The target is an HPt domain-containing protein from Bacillota, and the sequence used here may be just one domain of it.

Target sequence: MMKDIKSTYTLAGNDYDGALNRTAGDEELLLSLFDMFLNDKSWQELNAAMANGDAKSAFAAAHSLKGSSGMLGMTKLFEAMRPLAEALRGGDIALAKRLFPVAEREYKAVTELIKTL

The site is mostly helical. Nonpolar residues such as Leu33, Met36, Phe37 and Met71 lie beside the small Ser64, Gly67 and Ser68, with charged groups including Arg22, Asp40, Lys66 and Arg89 around them.

The starting design is a 63-residue helical minibinder: MYDRAAEYYVKIMKFLHKNGMKEELKEAANEFKDFLIADATEEELEIRLKQAQSYYEKIVADN

This is the structural model for those sequences.
């Protein structure tokens, strides 16, 4: 099978064309944004804030992850982050904790994926 | 509080501006505006719109 970034990203359920369009077709820029995502501390901040019951800090981190995942075409992560961020906006930590396992699964999946690109 | 996602938008917009891609820059700036005003309360809206404009103006003036 010929190895290419578009096929690998798309087969995992992500929106490569949408992400590439935002970078005006520049794949090098897109790859640099993936690297930026791998170094983004928002996930660590989300985990710490949820462990402390700090809904405001957790919301900020979740909203940032929703924004970055949406821009990068990380469809499954974006759809997990959207309701998680809304629960945290409302201060509903109990709902956020119920939603978190899906977000964690999708975060881990997409970060392991982009490490291979 | 939302600054981390803004870093992605700014990096894209700086790239588009540097390369003279005016229509793409307008689209990215509008998407950034939409991100900043998402879920804004009525009282936050003007401030968030001014932020979006300020980022845009700094980017187009920088080069």
């Amino acid at each position: 099978m010929m190895k290419d970034i578009k096929s690998t990203y798309t087969l995992a359920g992500n929106d490569y064309d949408g992400a590439l369009n935002r970078t005006a077709g520049d794949e090098e820029l897109l790859l640099s944004l993936f690297d930026m995502f791998l170094n983004d501390k928002s996930w660590q901040e989300l985990n710490a804030a949820m462990a402390n019951g700090d809904a405001k800090s957790a919301f900020a981190a979740a909203h940032s992850l929703k924004g970055s995942s949406g821009m990068l075409g990380m469809t499954k992560l974006f759809e997990a982050m959207r309701p998680l961020a809304e629960a945290l906006r409302g201060g509903d930590i109990a709902l956020a904790k119920r939603l978190f396992p899906v977000a964690e699964r999708e975060y881990k999946a997409v970060t392991e994926l982009i490490k291979t690109l | 509080m939302y600054d981390r996602a803004a870093e992605y938008y700014v990096k894209i917009m700086k790239f588009l501006h540097k390369n003279g891609m005016k229509e793409e820059l307008k689209e990215a700036a509008n998407e950034f505006k939409d991100f900043l005003i998402a879920d804004a309360t009525e009282e936050e809206l003007e401030i968030r719109l001014k932020q979006a404009q300020s980022y845009y103006e700094k980017i187009v003036a920088d080069n």

Every structure and binding effect described here is computed, and none is measured. Each round mutates the binder and compares the variant with the parent, the best design up to that point.

## Round 1: Ala5Ile

Ala5, in the binder's first helix, rests against the target's Ser64 and Gly67. What does Ala5Ile do?

It brings a large predicted loss, and the complex can no longer be modelled with confidence. Small target residues let a helix approach closely, so a branched side chain probably has no room here.

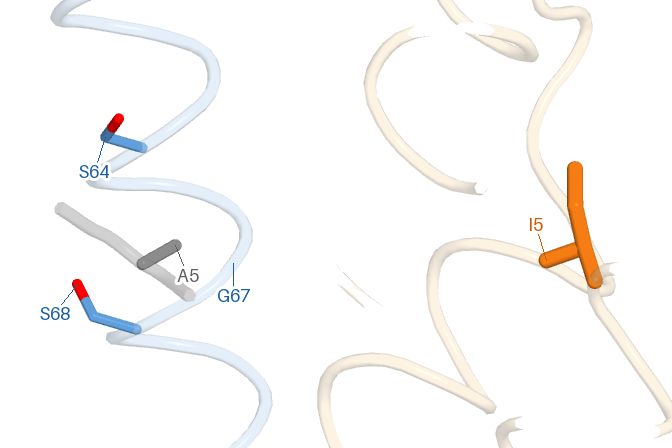
Ala5Ile overlaid on the parent's pose near target Ser64, Gly67 and Ser68, with the old side chain gray, the new one orange and target residues blue. Throughout, dashed lines are the polar contacts of just the one model drawn; some don't hold up in repeat predictions, and the text doesn't count them.

## Round 2: Ala28Ile

Ala28, in the binder's second helix, has no lasting contact with the target. How does Ala28Ile fare?

The variant outperforms the parent in silico and replaces it. Ile28 reaches the target's Arg22, whose long hydrocarbon stem likely offers a packing surface that alanine is too short to use.

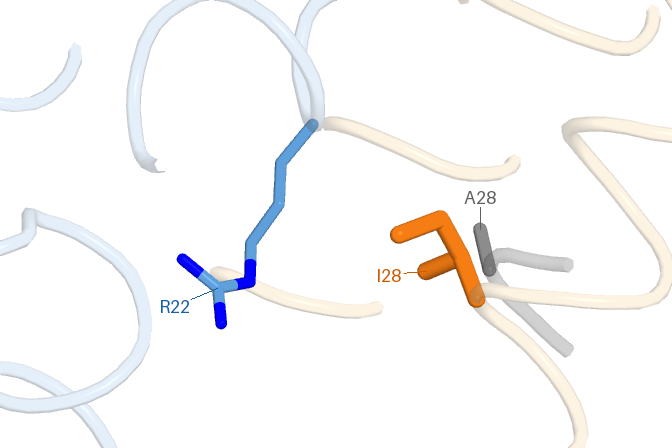
Ala28Ile beside the target's Arg22.

## Round 3: Phe35His

Further along the second helix, Phe35 lies against the target's His63 and Gly67. What follows from Phe35His?

The result is a predicted gain, and the mutation is carried forward. His35 keeps both contacts, and its backbone hydrogen-bonds to His63, while the binder's Asp3 stops packing against target Ser64. A smaller, more polar ring may sit more comfortably on this partly polar surface.

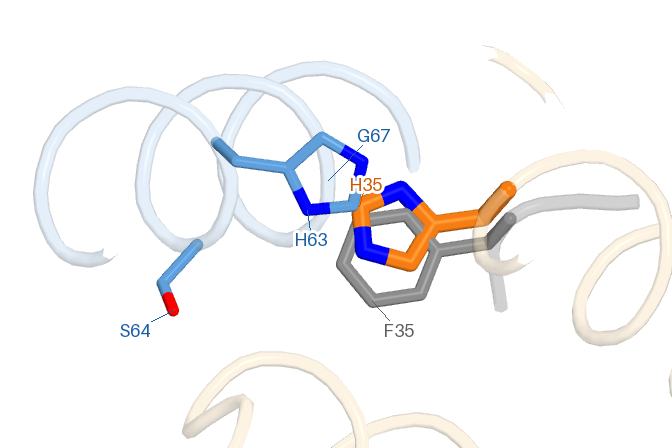
Phe35His with target His63, Ser64 and Gly67.

## Round 4: Arg4Gly

In the first helix, Arg4 touches target Ser42, forms a salt bridge with Glu45 and hydrogen-bonds to Ser64 through its own backbone. What is the effect of Arg4Gly?

The two designs are about level by the score, and the parent stays. Gly4 keeps only the backbone bond, which suggests that the salt bridge adds little, as is common for ion pairs exposed to water.

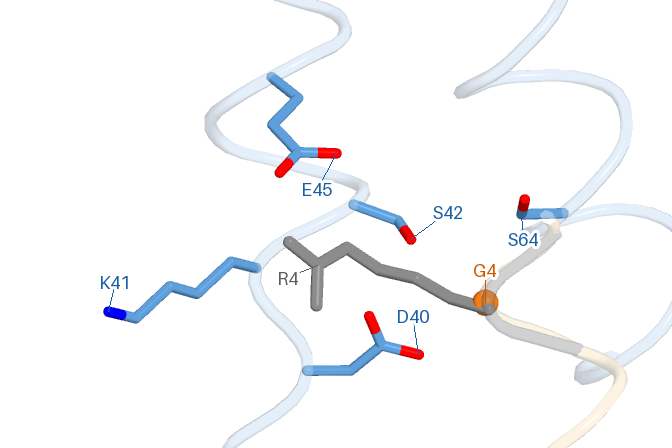
Arg4Gly with target Asp40, Lys41, Ser42, Glu45 and Ser64.

## Round 5: Met21Val

Met21, in the loop after the binder's first helix, touches the target's Ala24. How does Met21Val compare?

It underperforms badly in silico, with no reliable placement on the target. One small contact hardly explains this, though methionine may also support the binder's own fold.

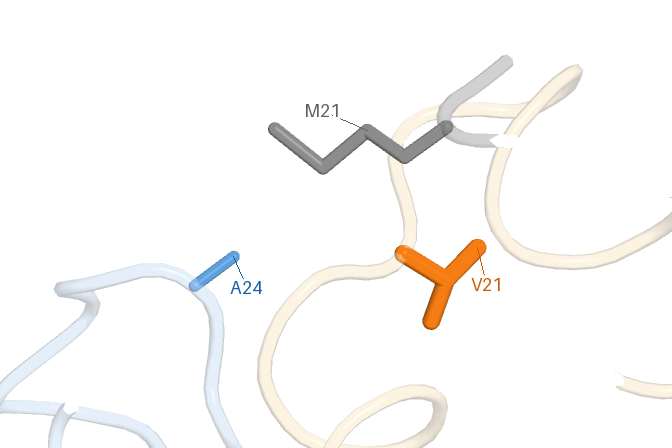
Met21Val overlaid on the parent's pose near target Ala24.

## Round 6: Tyr8Met

Tyr8, in the first helix, nestles among target Met36, Phe37, Asp40, Ser68, Met71 and Leu72, hydrogen-bonding to Asp40 and the backbone of Phe37. What happens with Tyr8Met?

The variant is far inferior by the score. The binder settles in a different position, where Met8 has no consistent partner. A flexible chain with no hydroxyl apparently cannot hold this pocket as tyrosine does.

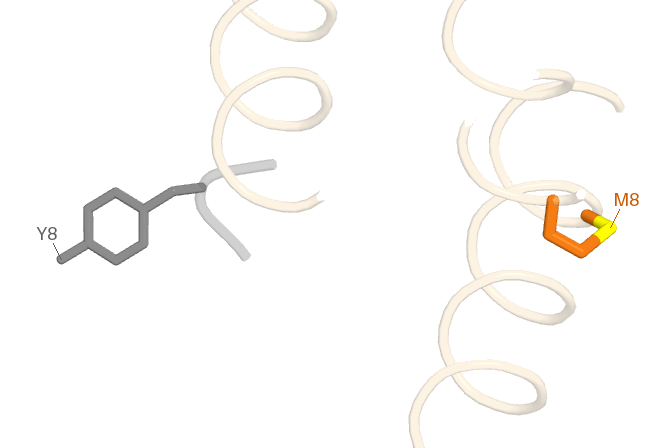
Tyr8Met, with the parent overlaid on the variant's pose.

## Round 7: Tyr8Phe

Tyr8Phe keeps the ring that sits in that pocket and removes the hydroxyl that bonds to target Asp40 and Phe37. What does this do?

A large predicted loss follows, and the binding arrangement becomes uncertain. Since only the hydroxyl differs, its hydrogen bonds are probably central to positioning the binder.

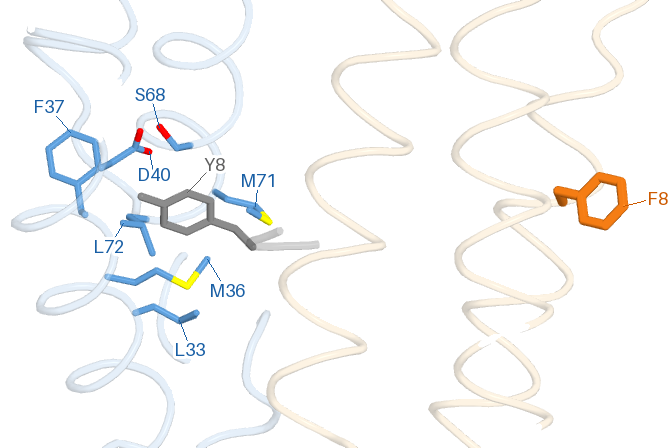
Tyr8Phe overlaid on the parent's pose among target residues including Met36, Phe37, Asp40 and Leu72.

## Round 8: Tyr8Met, His35Thr and Asp39Gln

Besides Tyr8 in its pocket and His35 on target His63 and Gly67, the parent has Asp39, a loop residue that touches Phe59 and forms salt bridges with Lys66 and Arg89, close to the like-charged Glu86. How do Tyr8Met, His35Thr and Asp39Gln fare together?

They underperform the parent by a wide margin in silico. Met8 occupies the pocket but lacks tyrosine's hydrogen bonds, and Thr35 loses touch with the target. Gln39 trades the salt bridges for a hydrogen bond to His63 and a backbone one to Arg89. The blame cannot be divided, although Tyr8Met alone is already costly.

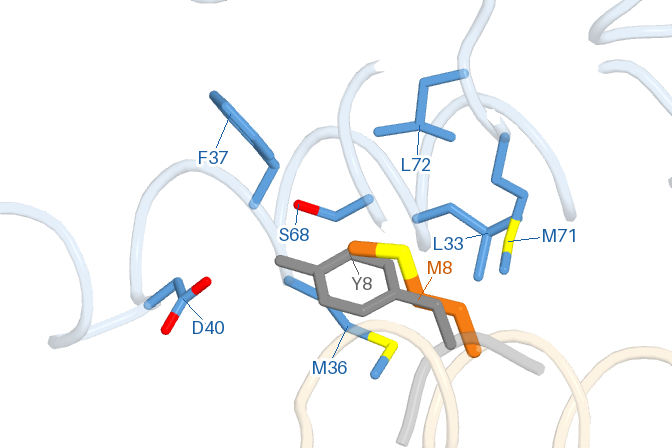
Tyr8Met among target residues including Leu33, Phe37, Asp40 and Met71.

## Round 9: Tyr8Arg

Tyr8 bonds to the target's acidic Asp40 while packing against its nonpolar neighbours. What comes of Tyr8Arg?

By the score it is much inferior, and no trustworthy complex emerges. Arginine could in principle pair with Asp40, but its charge is likely ill suited to a pocket lined with methionine, phenylalanine and leucine.

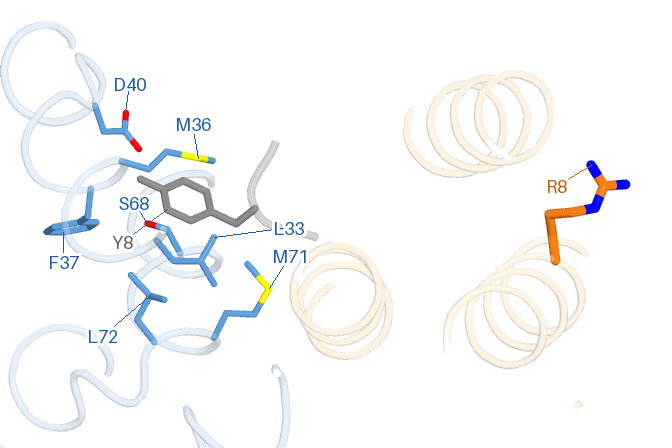
Tyr8Arg overlaid on the parent's pose near target Met36, Phe37, Asp40 and Leu72.

## Round 10: His35Asn

His35 lies against target His63 and Gly67, with a backbone bond to the former. How does His35Asn perform?

It gives a predicted loss. Asn35 only grazes His63, and the binder's Ala5 and Asp39 lose their packing against target Ser64 and Phe59, respectively. Polarity alone seems insufficient: phenylalanine and histidine both cover this patch, probably because they have flat rings.

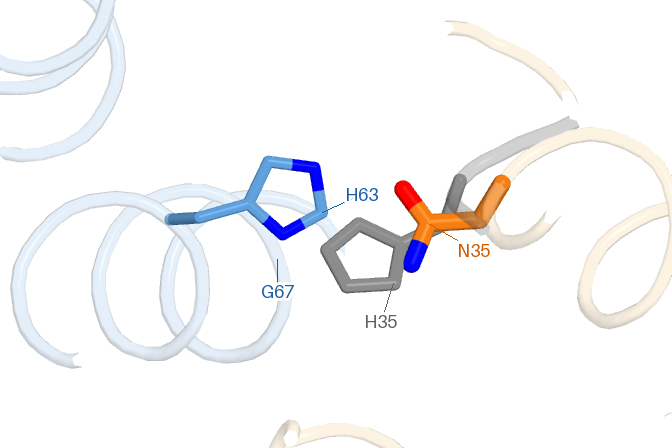
His35Asn with target His63 and Gly67.

## Round 11: Phe15Tyr

Phe15, late in the first helix, rests on the target's Asp26 and Leu29. What does the added hydroxyl of Phe15Tyr bring?

The variant falls far short of the parent in silico. The binder is repositioned, leaving Tyr15 without a stable contact. The hydroxyl may be crowded or poorly solvated here, though the contacts do not settle the cause.

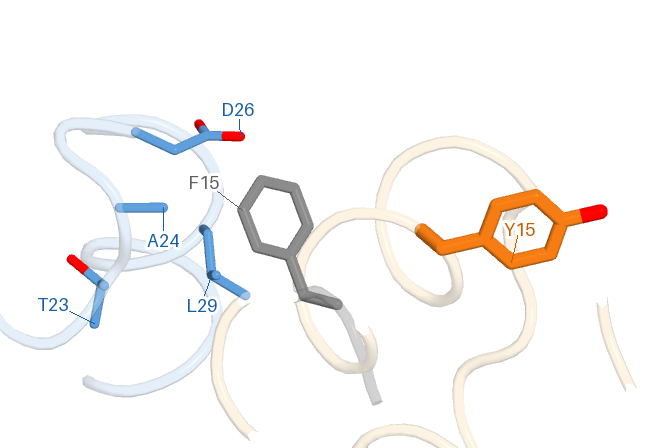
Phe15Tyr with target Thr23, Ala24, Asp26 and Leu29.

## Round 12: Glu7Ile

Glu7, in the first helix, just brushes the target's Met36. What is the result of Glu7Ile?

The predicted loss is large, and the binder finds no dependable position. A nonpolar side chain might seem a natural partner for methionine, and the parent's faint contact does not explain the outcome.

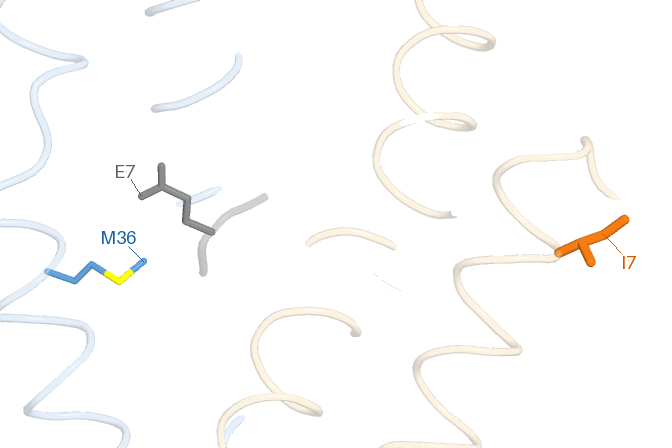
Glu7Ile overlaid on the parent's pose near target Met36.

## Round 13: Arg4Pro

Arg4 contacts target Ser42 and Glu45 with its side chain and Ser64 with its backbone. How does Arg4Pro compare?

It is greatly inferior by the score. The binder adopts another orientation, with Pro4 making no lasting contact. Glycine is tolerated, so losing the arginine is an unlikely cause. Proline's rigid ring and missing amide hydrogen more plausibly disturb the backbone that meets Ser64.

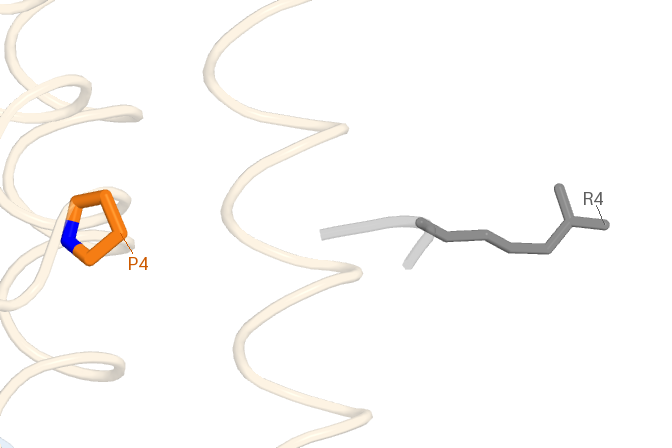
Arg4Pro, with the parent overlaid on the variant's pose.

## Round 14: Leu16Asn

Leu16, in the first helix, makes only glancing contact with target Arg22 and Ala24. What does Leu16Asn do?

It underperforms severely in silico. Asn16 gains a hydrogen bond to the backbone of Arg22, and the binder's Phe15 picks up Thr23 and Ala24. However, Tyr8 stops packing against Asp40 and Met71, and Asp3 loses its bond to His63. Leucine may be bracing the binder so that these more distant contacts line up.

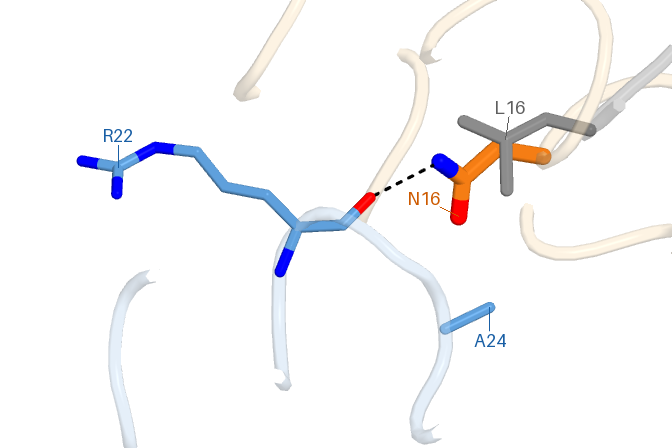
Leu16Asn with target Arg22 and Ala24.

## Round 15: Met1Leu, Ala5Val and Tyr9Phe

At the binder's N-terminus, Met1 touches target Ala60. In the first helix, Ala5 meets Ser64 and Gly67, and Tyr9 meets Met71. What do Met1Leu, Ala5Val and Tyr9Phe do together?

They produce a large predicted loss and no credible model of the complex. Valine may crowd position 5, as isoleucine seems to, but none of these mutations is tested alone.

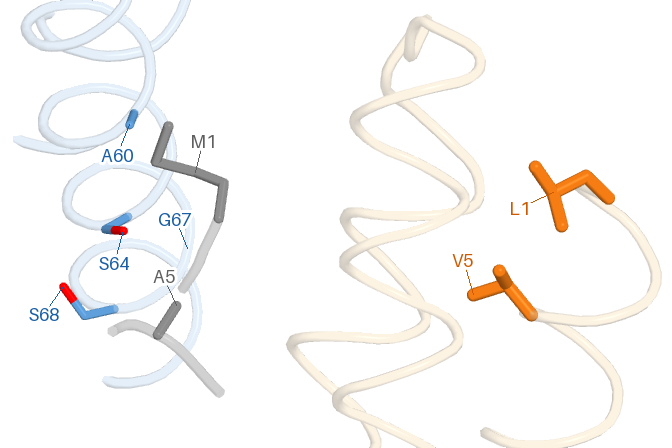
Ala5Val and Met1Leu overlaid on the parent's pose near target Ala60, Ser64, Gly67 and Ser68.

## Round 16: Glu31Gln

Glu31, in the second helix, lies against the target's Arg22 and forms a salt bridge with it. How does Glu31Gln fare?

There is essentially no predicted change, and the parent is kept. Gln31 only skims Arg22, while the binder's Tyr8 and Ile12 lose contact with target Met71 and Arg22, respectively. Like the ion pair at position 4, this one appears dispensable.

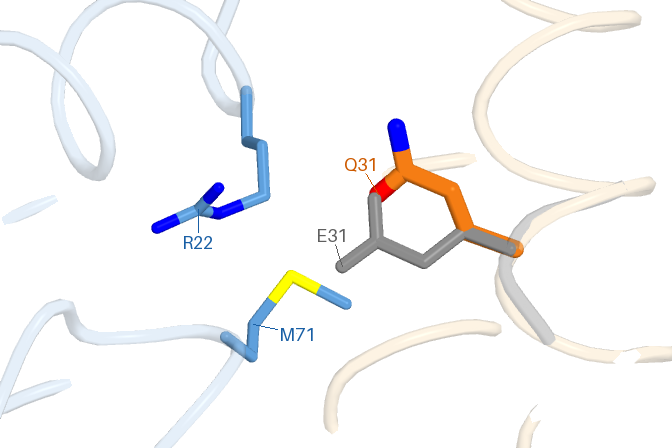
Glu31Gln with target Arg22 and Met71.

## Round 17: Arg4Met, Glu7Asn and Tyr9Asp

Along the first helix, Arg4 pairs with target Glu45, Glu7 brushes Met36 and Tyr9 leans on Met71. What follows from combining Arg4Met, Glu7Asn and Tyr9Asp?

The combination is far inferior by the score, and its placement is unreliable. A charged Asp9 beside methionine could be unfavorable, and both aspartate and asparagine are poor helix formers, but the individual effects are unknown.

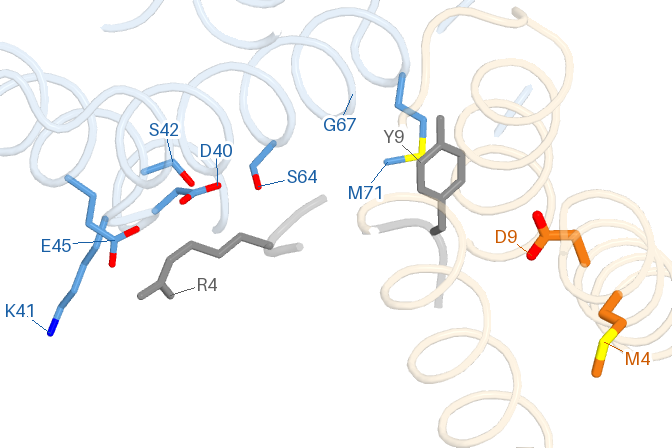
Arg4Met and Tyr9Asp overlaid on the parent's pose near target residues including Ser42, Glu45, Ser64 and Met71.

## Round 18: Tyr8Val

Tyr8 spans the pocket from target Met71 to Phe37 and Asp40. What happens with the compact, nonpolar side chain of Tyr8Val?

Predicted binding suffers a large loss. The binder moves to a different pose, with Val8 out of regular contact. Valine presumably can neither fill the pocket nor replace the hydroxyl, which every substitute tried here lacks.

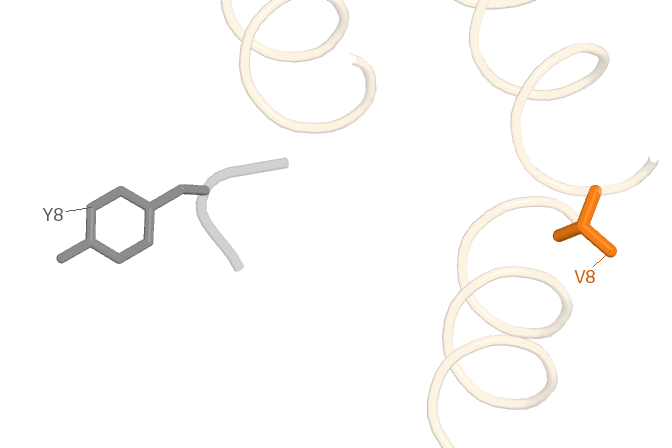
Tyr8Val, with the parent overlaid on the variant's pose.

## Round 19: Ile12Thr, Lys33Arg and Ala38Ser

Ile12, in the first helix, touches target Arg22, Thr23, Leu33 and Met71. The binder's Lys33, in the second helix, has no regular target partner, and Ala38, in the following loop, grazes Lys66. How do Ile12Thr, Lys33Arg and Ala38Ser perform together?

The variant outperforms the parent in silico and becomes the new parent. Thr12 keeps only Met71, and Arg33 still makes no lasting contact. Ser38 hydrogen-bonds to target His63 and Lys66, with a backbone bond to His63 as well.

Elsewhere, the binder's Tyr8 exchanges Met71 for Leu33, Asp39 is no longer close to Glu86, and Glu44 forms a salt bridge with Arg89, although Arg48 also comes near that positive charge. Serine's new bonds are a plausible source of the gain, but no variant isolates them.

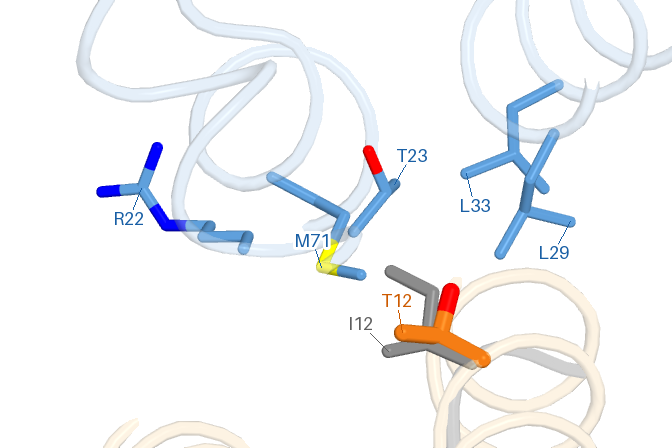
Ile12Thr with target Arg22, Thr23, Leu29, Leu33 and Met71.

## What the target wants

The best design overall carries Ile12Thr, Ala28Ile, Lys33Arg, Phe35His and Ala38Ser. It is far superior to the starting design by the score, and its interface is modelled with confidence.

Final sequence: MYDRAAEYYVKTMKFLHKNGMKEELKEIANEFRDHLISDATEEELEIRLKQAQSYYEKIVADN

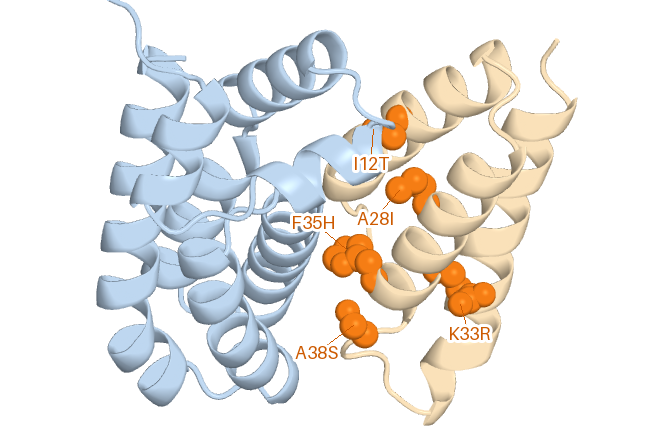
The whole final complex, with the target pale blue, the binder pale orange and side chains that differ from the start as orange spheres.

The predictions favor a first helix anchored by Tyr8, with its ring in the target's nonpolar pocket and its hydroxyl bonded to Asp40 and the Phe37 backbone. They also favor a small alanine at position 5, facing Ser64 and Gly67, and phenylalanine at 15, against Leu29. Glu7, Leu16 and Met21 are best kept despite their modest contacts.

On the second helix, the predictions prefer isoleucine at 28 to reach the target's Arg22, and histidine at 35 to cover His63 and Gly67. In the loop beyond, Ser38 and Asp39 supply polar partners for His63, Lys66 and Arg89, though neither is tested alone. The salt bridges from the binder's Arg4 and Glu31 each appear optional.

The changes to avoid, on these predictions, are replacing Tyr8, adding branched bulk at 5, putting proline at 4, adding a hydroxyl at 15, and shrinking 16 or 35 to asparagine.